# Mutating a nanobody against a pentapeptide repeat-containing protein

The target is a pentapeptide repeat-containing protein from *Chrysotila carterae*, possibly a single domain of it.

Target sequence: MMKNADLSEANLEHARLVNADLTEANLAGVSCVLCKMDGSFMPKVNLAGASFFEASVNDAQMMEVNLRDVTFERTSVHNVEFAQAQLQGAKFLMSDVMGSSFKDAKFDSSTAFDELTKNLEQTSFLPQEYLPPPP

Starting nanobody, numbered sequentially along the chain: EVQLQESGGGLVQAGGSLRLSCAASGSISSFSQMGWYRQAPGKQREVVAVIFSRGNTEYVDSVKGRFTISRDNAKNTVYLQMNSLKPEDTAVYYCNVVVSSGDAKSEWGKGTLVTVSS

Folding the sequences together gives this model.
């Protein structure tokens, strides 16, 4: 149980927060190398500037999460609820977003999905400008 | 391999209701996400409603308050209750599921036509 925890700037390498309740936790700037946050409950969590590398966040509930300037690199991002999340400046690099939902999420010109990020066309409510052209 | 079968489409007058069903060949309790999409003639397929394994739902704004997505794990079925139908709801409706065991996998039904006459 990690409610209201302040883990800002922490090194979470190999951490396992599977199905953790992180409500109102501060995870700004955390380094999440090879970590697992699958199924975590994260409404309104602060993840600004966090870095995920070869991590997994599948099935996480990230409603209203602050994800400004987050990086997801080589990370599994399946079925994540990004409803109303702040994704300004977020980078998705070589990641897999199958089934994730972006309903009313916030984007800006710095938000990017690189060409190696998979399954953008299998997301919900992603703005059309990020979708690959039809085959 | 999961197979999906939609049913419940048809011709209905504006203001009417339809209930779409999507039966899966396996247990839907293992699916991370299920959803309904639609494609009107000459347009790209778009999301209508999504239900997550934990029960949260999301809807495109044009159907919010009129459509309800639900799931019945005992029947391996996802539903779309469509009330107050409008001609602009006319489309082929597709069921979709996402399974996140191993490599994530998305499966689609063949679609069911809904026609709403004015």
């Amino acid at each position: 149980m990690m409610k209201n925890a302040d883990l800002s700037e922490a090194n979470l390498e190999h951490a396992r927060l599977v199905n953790a309740d992180l409500t109102e936790a501060n995870l700004a700037g955390v380094s999440c190398v090879l970590c697992k946050m699958d199924g975590s409950f994260m409404p309104k969590v602060n993840l600004a500037g966090a870095s995920f590398f070869e991590a997994s966040v599948n099935d996480a509930q990230m409603m209203e999460v602050n994800l400004r300037d987050v990086t997801f690199e080589r990370t599994s991002v399946h079925n994540v609820e990004f409803a109303q999340a702040q994704l300004q400046g977020a980078k998705f690099l070589m990641s897999d977003v199958m089934g994730s939902s972006f309903k009313d999420a916030k984007f800006d010109s710095s938000t990017a999905f690189d060409e190696l990020t998979k399954n953008l066309e299998q997301t919900s409510f992603l703005p059309q400008e990020y979708l690959p052209p039809p085959p | 391999e999961v197979q999906l079968q939609e049913s419940g489409g048809g011709l209905v007058q504006a203001g009417g209701s339809l209930r779409l069903s999507c039966a899966a060949s396996g247990s839907i309790s293992s699916f991370s996400q299920m959803g309904w999409y639609r494609q009107a003639p000459g347009k790209q397929r778009e999301v209508v409603a999504v239900i997550f394994s934990r029960g949260n739902t999301e809807y495109v704004d044009s159907v919010k308050g009129r459509f309800t997505i639900s799931r019945d794990n005992a029947k391996n079925t996802v539903y779309l209750q469509m009330n107050s139908l409008k001609p602009e709801d006319t489309a082929v409706y597709y069921c979709n599921v996402v399974v996140s065991s191993g490599d994530a996998k998305s499966e689609w039904g063949k679609g069911t036509l809904v026609t709403v006459s004015s």

All structures and binding outcomes here are computed predictions, and none has been measured experimentally.

## Design 1: F52K

Problem: The binder's F52, in CDR2, rests against target E81. Would lysine suit this spot?

Solution: F52K is expected to reduce affinity sharply, so the starting sequence remains the working design. No reliable binding mode emerges. Although lysine could pair with glutamate, the ring's flat packing surface probably matters more.

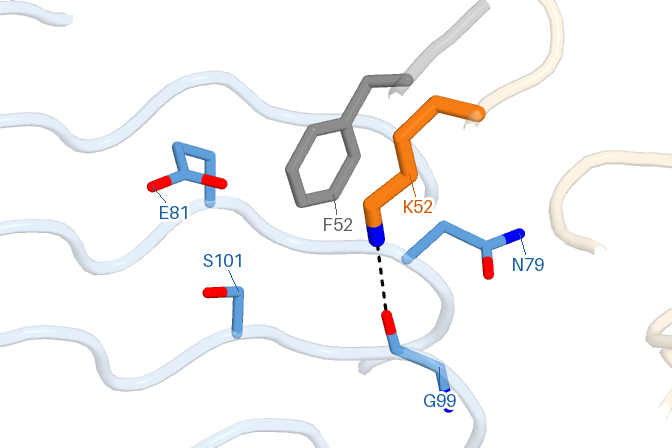
F52K, with the old side chain in gray, the new one in orange and target N79, E81, G99 and S101 in blue. Only one of the repeated predictions is pictured each time, with dashes for its possible hydrogen bonds; some don't hold up in repeat predictions, and the text doesn't count them.

## Design 2: Y59R and S101G

Problem: The binder's Y59 (CDR2) grazes target K103 and F125, while its S101 (CDR3) makes no lasting contact. What do arginine and glycine do here, respectively?

Solution: The pair is predicted to improve binding and becomes the working design. R59 remains peripheral, but the G101 backbone hydrogen-bonds to target H78. Binder S100 gains hydrogen bonds to target D59 and N79, while binder A104 leaves target M98. Glycine may let the loop settle closer, though this design cannot separate the mutations.

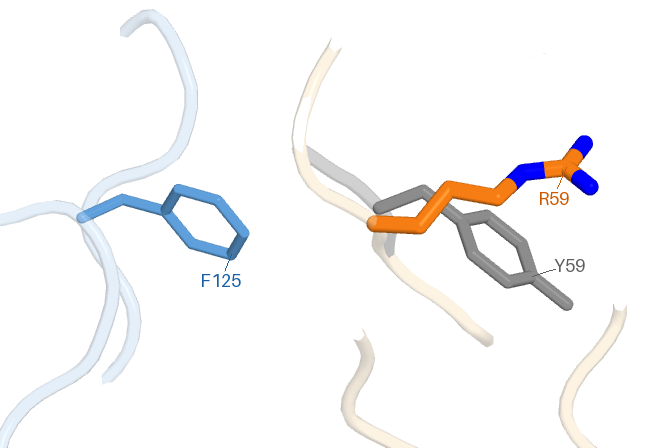
Y59R beside target F125.

## Design 3: F52M and N56K

Problem: In CDR2, F52 now lies against target E81 and S101, and N56 hydrogen-bonds to that E81. How do methionine at 52 and lysine at 56 fare?

Solution: This design scores far below the working design and is dropped. Its placement on the target is uncertain. Losing either the rigid ring or the short hydrogen-bonding amide could be responsible.

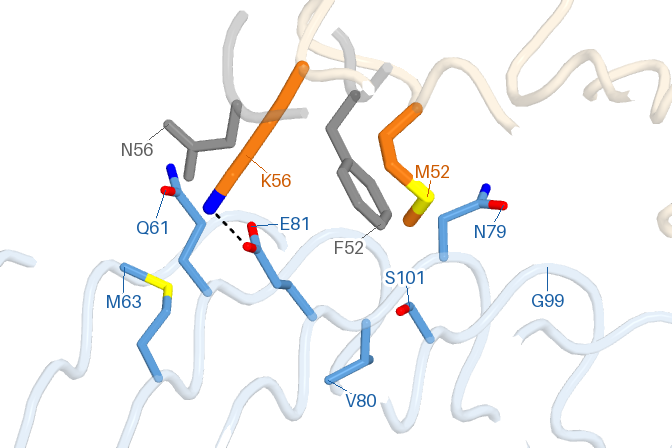
F52M and N56K near target Q61, N79, E81 and S101.

## Design 4: S100Y

Problem: The binder's S100, in CDR3, hydrogen-bonds to target D59 and N79. Can tyrosine, which also has a hydroxyl, stand in?

Solution: S100Y is predicted to impair binding severely and is discarded. The model finds no convincing complex. Tyrosine holds its hydroxyl much farther from the backbone, and its ring may crowd this polar patch.

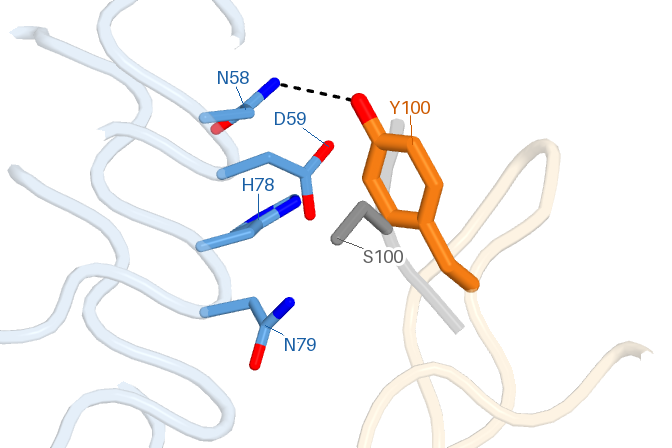
S100Y with target N58, D59, H78 and N79.

## Design 5: E58Y

Problem: E58, in CDR2, hydrogen-bonds to target S101 and leans on K103 and F125, but sits near the like-charged target E81. What happens with an uncharged tyrosine?

Solution: The variant is expected to be a much weaker binder, so E58 stays. No dependable pose is found. Glutamate's fit and hydrogen bond, perhaps helped by the positive target K103, seem to outweigh any repulsion.

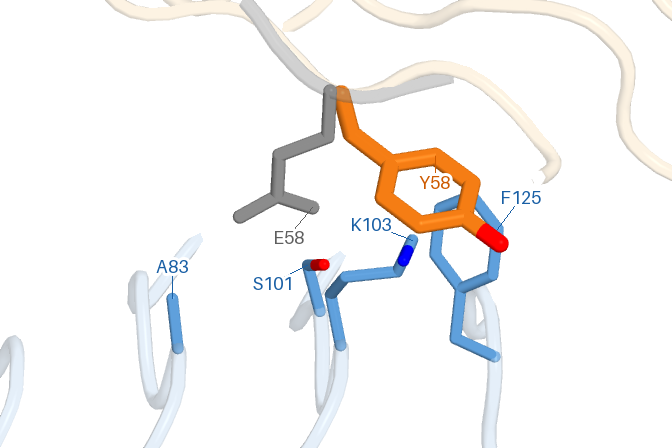
E58Y laid onto the earlier design's pose, near target A83, S101, K103 and F125.

## Design 6: K105E

Problem: K105, in CDR3, only brushes target M98. Does reversing its charge matter?

Solution: K105E scores below the working design and is not kept. E105 brushes M98 just as lightly, and binder A104 regains its packing on that methionine. The contacts do not explain the decline, though extra negative charge may be unwelcome near an acidic target.

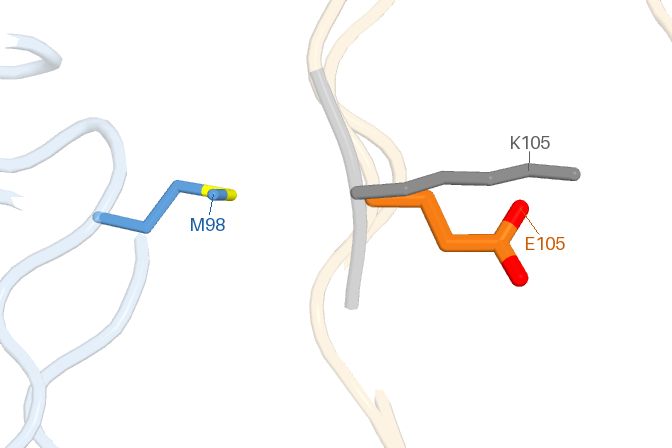
K105E beside target M98.

## Design 7: E58R and K105L

Problem: Binder E58 contacts target S101, K103 and F125 close to E81, and binder K105 skims target M98. What follows from arginine at 58 and leucine at 105?

Solution: Together they are expected to reduce affinity greatly, and neither is retained. The binding mode cannot be placed with confidence. Arginine, like tyrosine, may be too large at 58, and could repel target K103, but a contribution from K105L cannot be excluded.

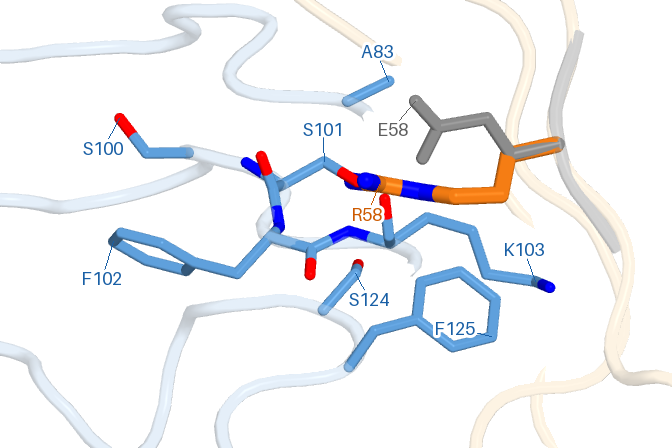
E58R laid onto the earlier design's pose, near target S101, K103, S124 and F125.

## Design 8: F31L and F52Y

Problem: F31 (CDR1) lightly touches target D59 and N79, and F52 (CDR2) presses on target E81 and S101. Are leucine at 31 and tyrosine at 52 tolerated?

Solution: The pair is predicted to impair binding heavily and is set aside. No trustworthy pose results. Tyrosine's hydroxyl may not fit at 52, although either mutation could contribute.

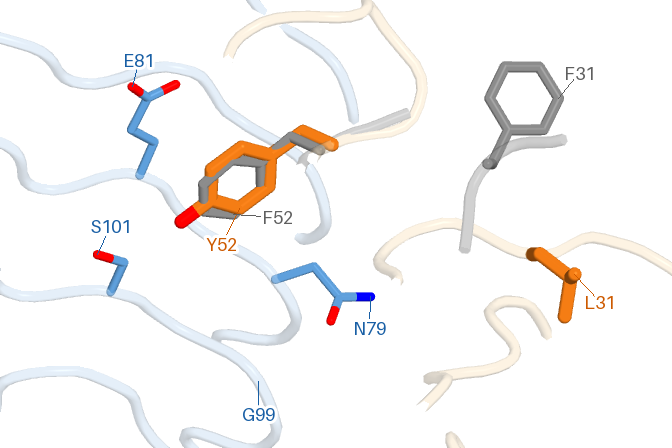
Close-up of the F52Y and F31L design, showing target N79, E81, G99 and S101.

## Design 9: V98P

Problem: V98, in CDR3, nestles against target N79, M98 and G99. How does proline, of similar size, compare?

Solution: V98P scores far below the working design, so valine stays. The model cannot settle on a complex. Proline lacks a backbone NH and restricts the chain, which probably distorts the base of CDR3.

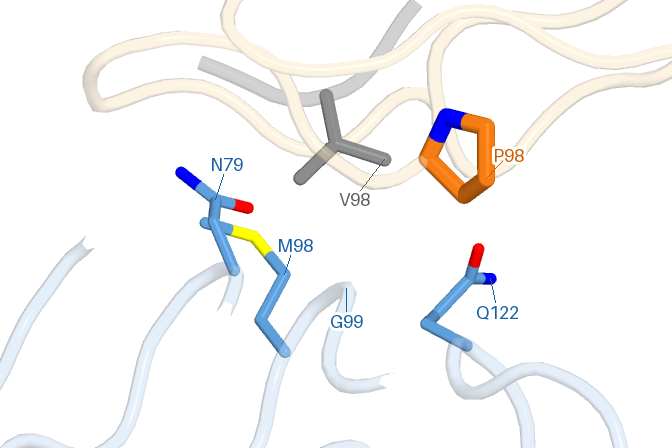
V98P among target N79, M98, G99 and Q122.

## Design 10: G101S

Problem: The backbone of binder G101 hydrogen-bonds to target H78. What happens if serine returns while R59 remains?

Solution: The reversion is expected to reduce affinity, so glycine is kept. The serine has no stable contact, binder S100 loses its hydrogen bond to target N79, and binder V98 leaves target G99. This isolates a benefit of glycine, probably its backbone freedom.

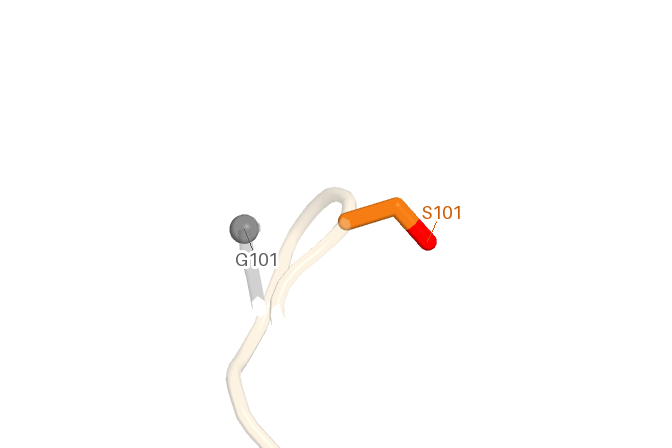
G101S with the old binder laid onto the new pose and no target residue close enough to draw.

## Design 11: F52Y and S106V

Problem: Binder F52 sits on target E81 and S101, and S106, in CDR3, hydrogen-bonds to target Q122. What do tyrosine at 52 and valine at 106 bring?

Solution: This design is expected to be a far weaker binder and is not carried forward. Its pose is unreliable. Valine lacks the hydroxyl that serine can offer Q122, and F52Y again accompanies a large drop, but their effects are not separated.

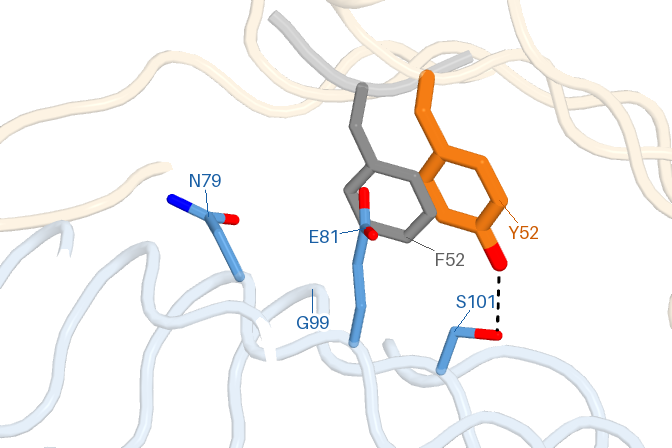
F52Y with target N79, E81, G99 and S101.

## Design 12: F31L

Problem: F31, in CDR1, makes only glancing contact with target D59 and N79. What does leucine do on its own?

Solution: F31L is predicted to impair binding, so phenylalanine stays. L31 has no persistent contact, and binder V98 loses its packing on target M98 and G99, suggesting that the ring supports CDR3. The decline is milder than in design 8, implicating F52Y in that larger loss.

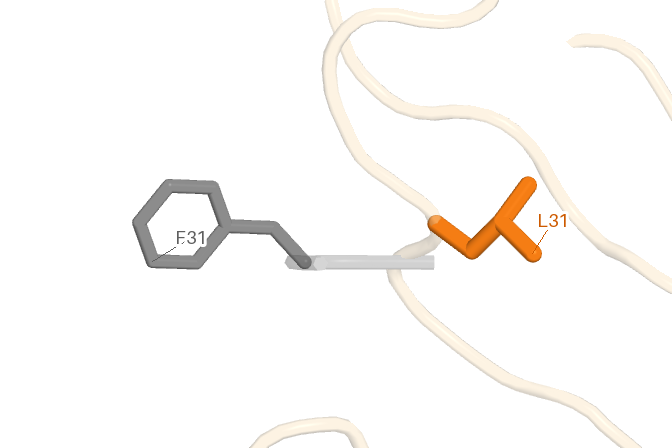
F31L with the old binder laid onto the new pose and no target residue near enough to show.

## Design 13: V99S

Problem: The binder's V99, in CDR3, has only marginal contact with target N79. What is the effect of a smaller, polar serine?

Solution: V99S is expected to enhance affinity and joins the working design. Its backbone hydrogen-bonds to target N79, as does binder Q33. Binder G101 gains a backbone hydrogen bond to target D59, and binder R54 forms a salt bridge with target E81. In exchange, the binder loses hydrogen bonds from R54 to the target G39 backbone and from S100 to target D59, along with V98's packing on target N79. Removing the branched side chain probably lets the loop reseat.

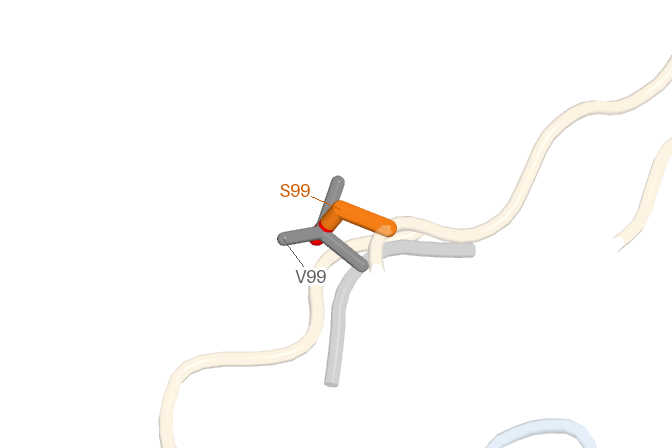
V99S, with no target residue close enough to be drawn.

## Design 14: R54W

Problem: R54, in CDR2, packs against and hydrogen-bonds to target Q61, besides its salt bridge with target E81. How does tryptophan compare?

Solution: R54W scores far above the working design and replaces it. W54 lies against target D59 and Q61 and hydrogen-bonds to target E81, on which binder N56 now also packs. The rigid indole probably covers this surface better, while its NH preserves a polar link to E81.

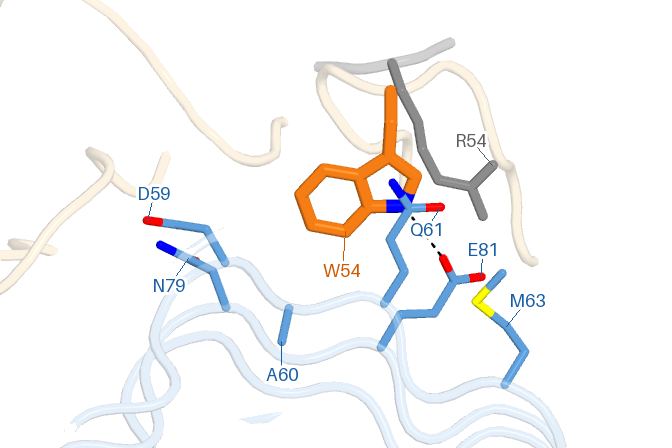
R54W near target D59, Q61, M63, N79 and E81.

## Design 15: A104L

Problem: A104, in CDR3, rests on target H78. What does the larger leucine do?

Solution: A104L is predicted to impair binding, so alanine remains. L104 reaches both target H78 and M98, but binder G101 loses its backbone hydrogen bonds to target D59 and H78. The added bulk probably pushes the loop tip away.

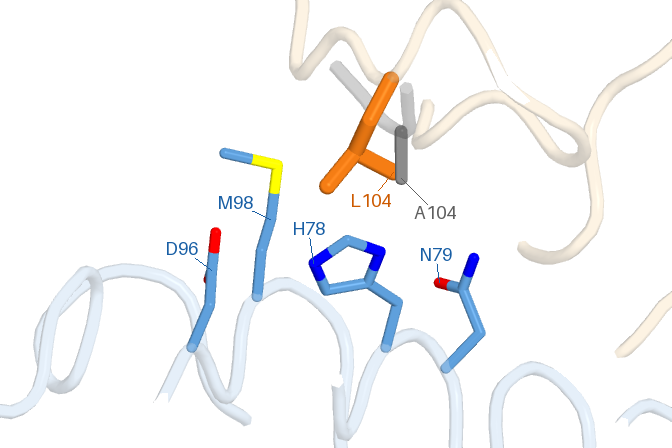
A104L with target H78, N79, D96 and M98.

## The final design

The best design, from design 14, carries R54W, Y59R, V99S and S101G. It scores far above the start and has a confidently predicted interface.

Final sequence: EVQLQESGGGLVQAGGSLRLSCAASGSISSFSQMGWYRQAPGKQREVVAVIFSWGNTERVDSVKGRFTISRDNAKNTVYLQMNSLKPEDTAVYYCNVVSSGGDAKSEWGKGTLVTVSS

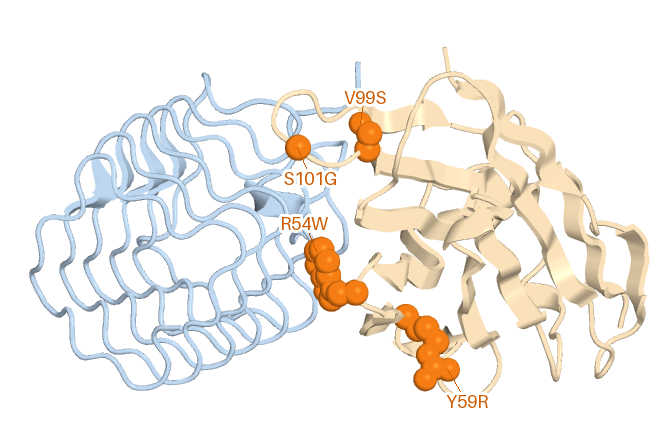
The final complex, with the target in pale blue, the binder in pale orange and the changed side chains as orange spheres.

## What this target wants from a binder

Around target D59, Q61, E81 and S101, the predictions favor aromatic packing from binder F52 and W54, with hydrogen bonds from W54, N56 and E58. Every design that replaces F52 or E58 scores far lower, even when a positive charge is offered near target E81.

Along target D59, H78 and N79, they favor small CDR3 residues: S99 and G101 for backbone hydrogen bonds, with S100 and A104 kept compact. Binder V98 packs on target M98 and G99, apparently supported by F31. Avoid bulk at 100 or 104, proline at 98, leucine at 31 and glutamate at 105.

The modelled interface also includes binder S32 and Q33 at target D59, N79 and G99, and binder S106 and W108 at target Q122. Framework Y37, V47 and D61 meet target S124, F125 and K103, respectively. None of these binder positions is varied alone, and R59 has no demonstrated benefit of its own.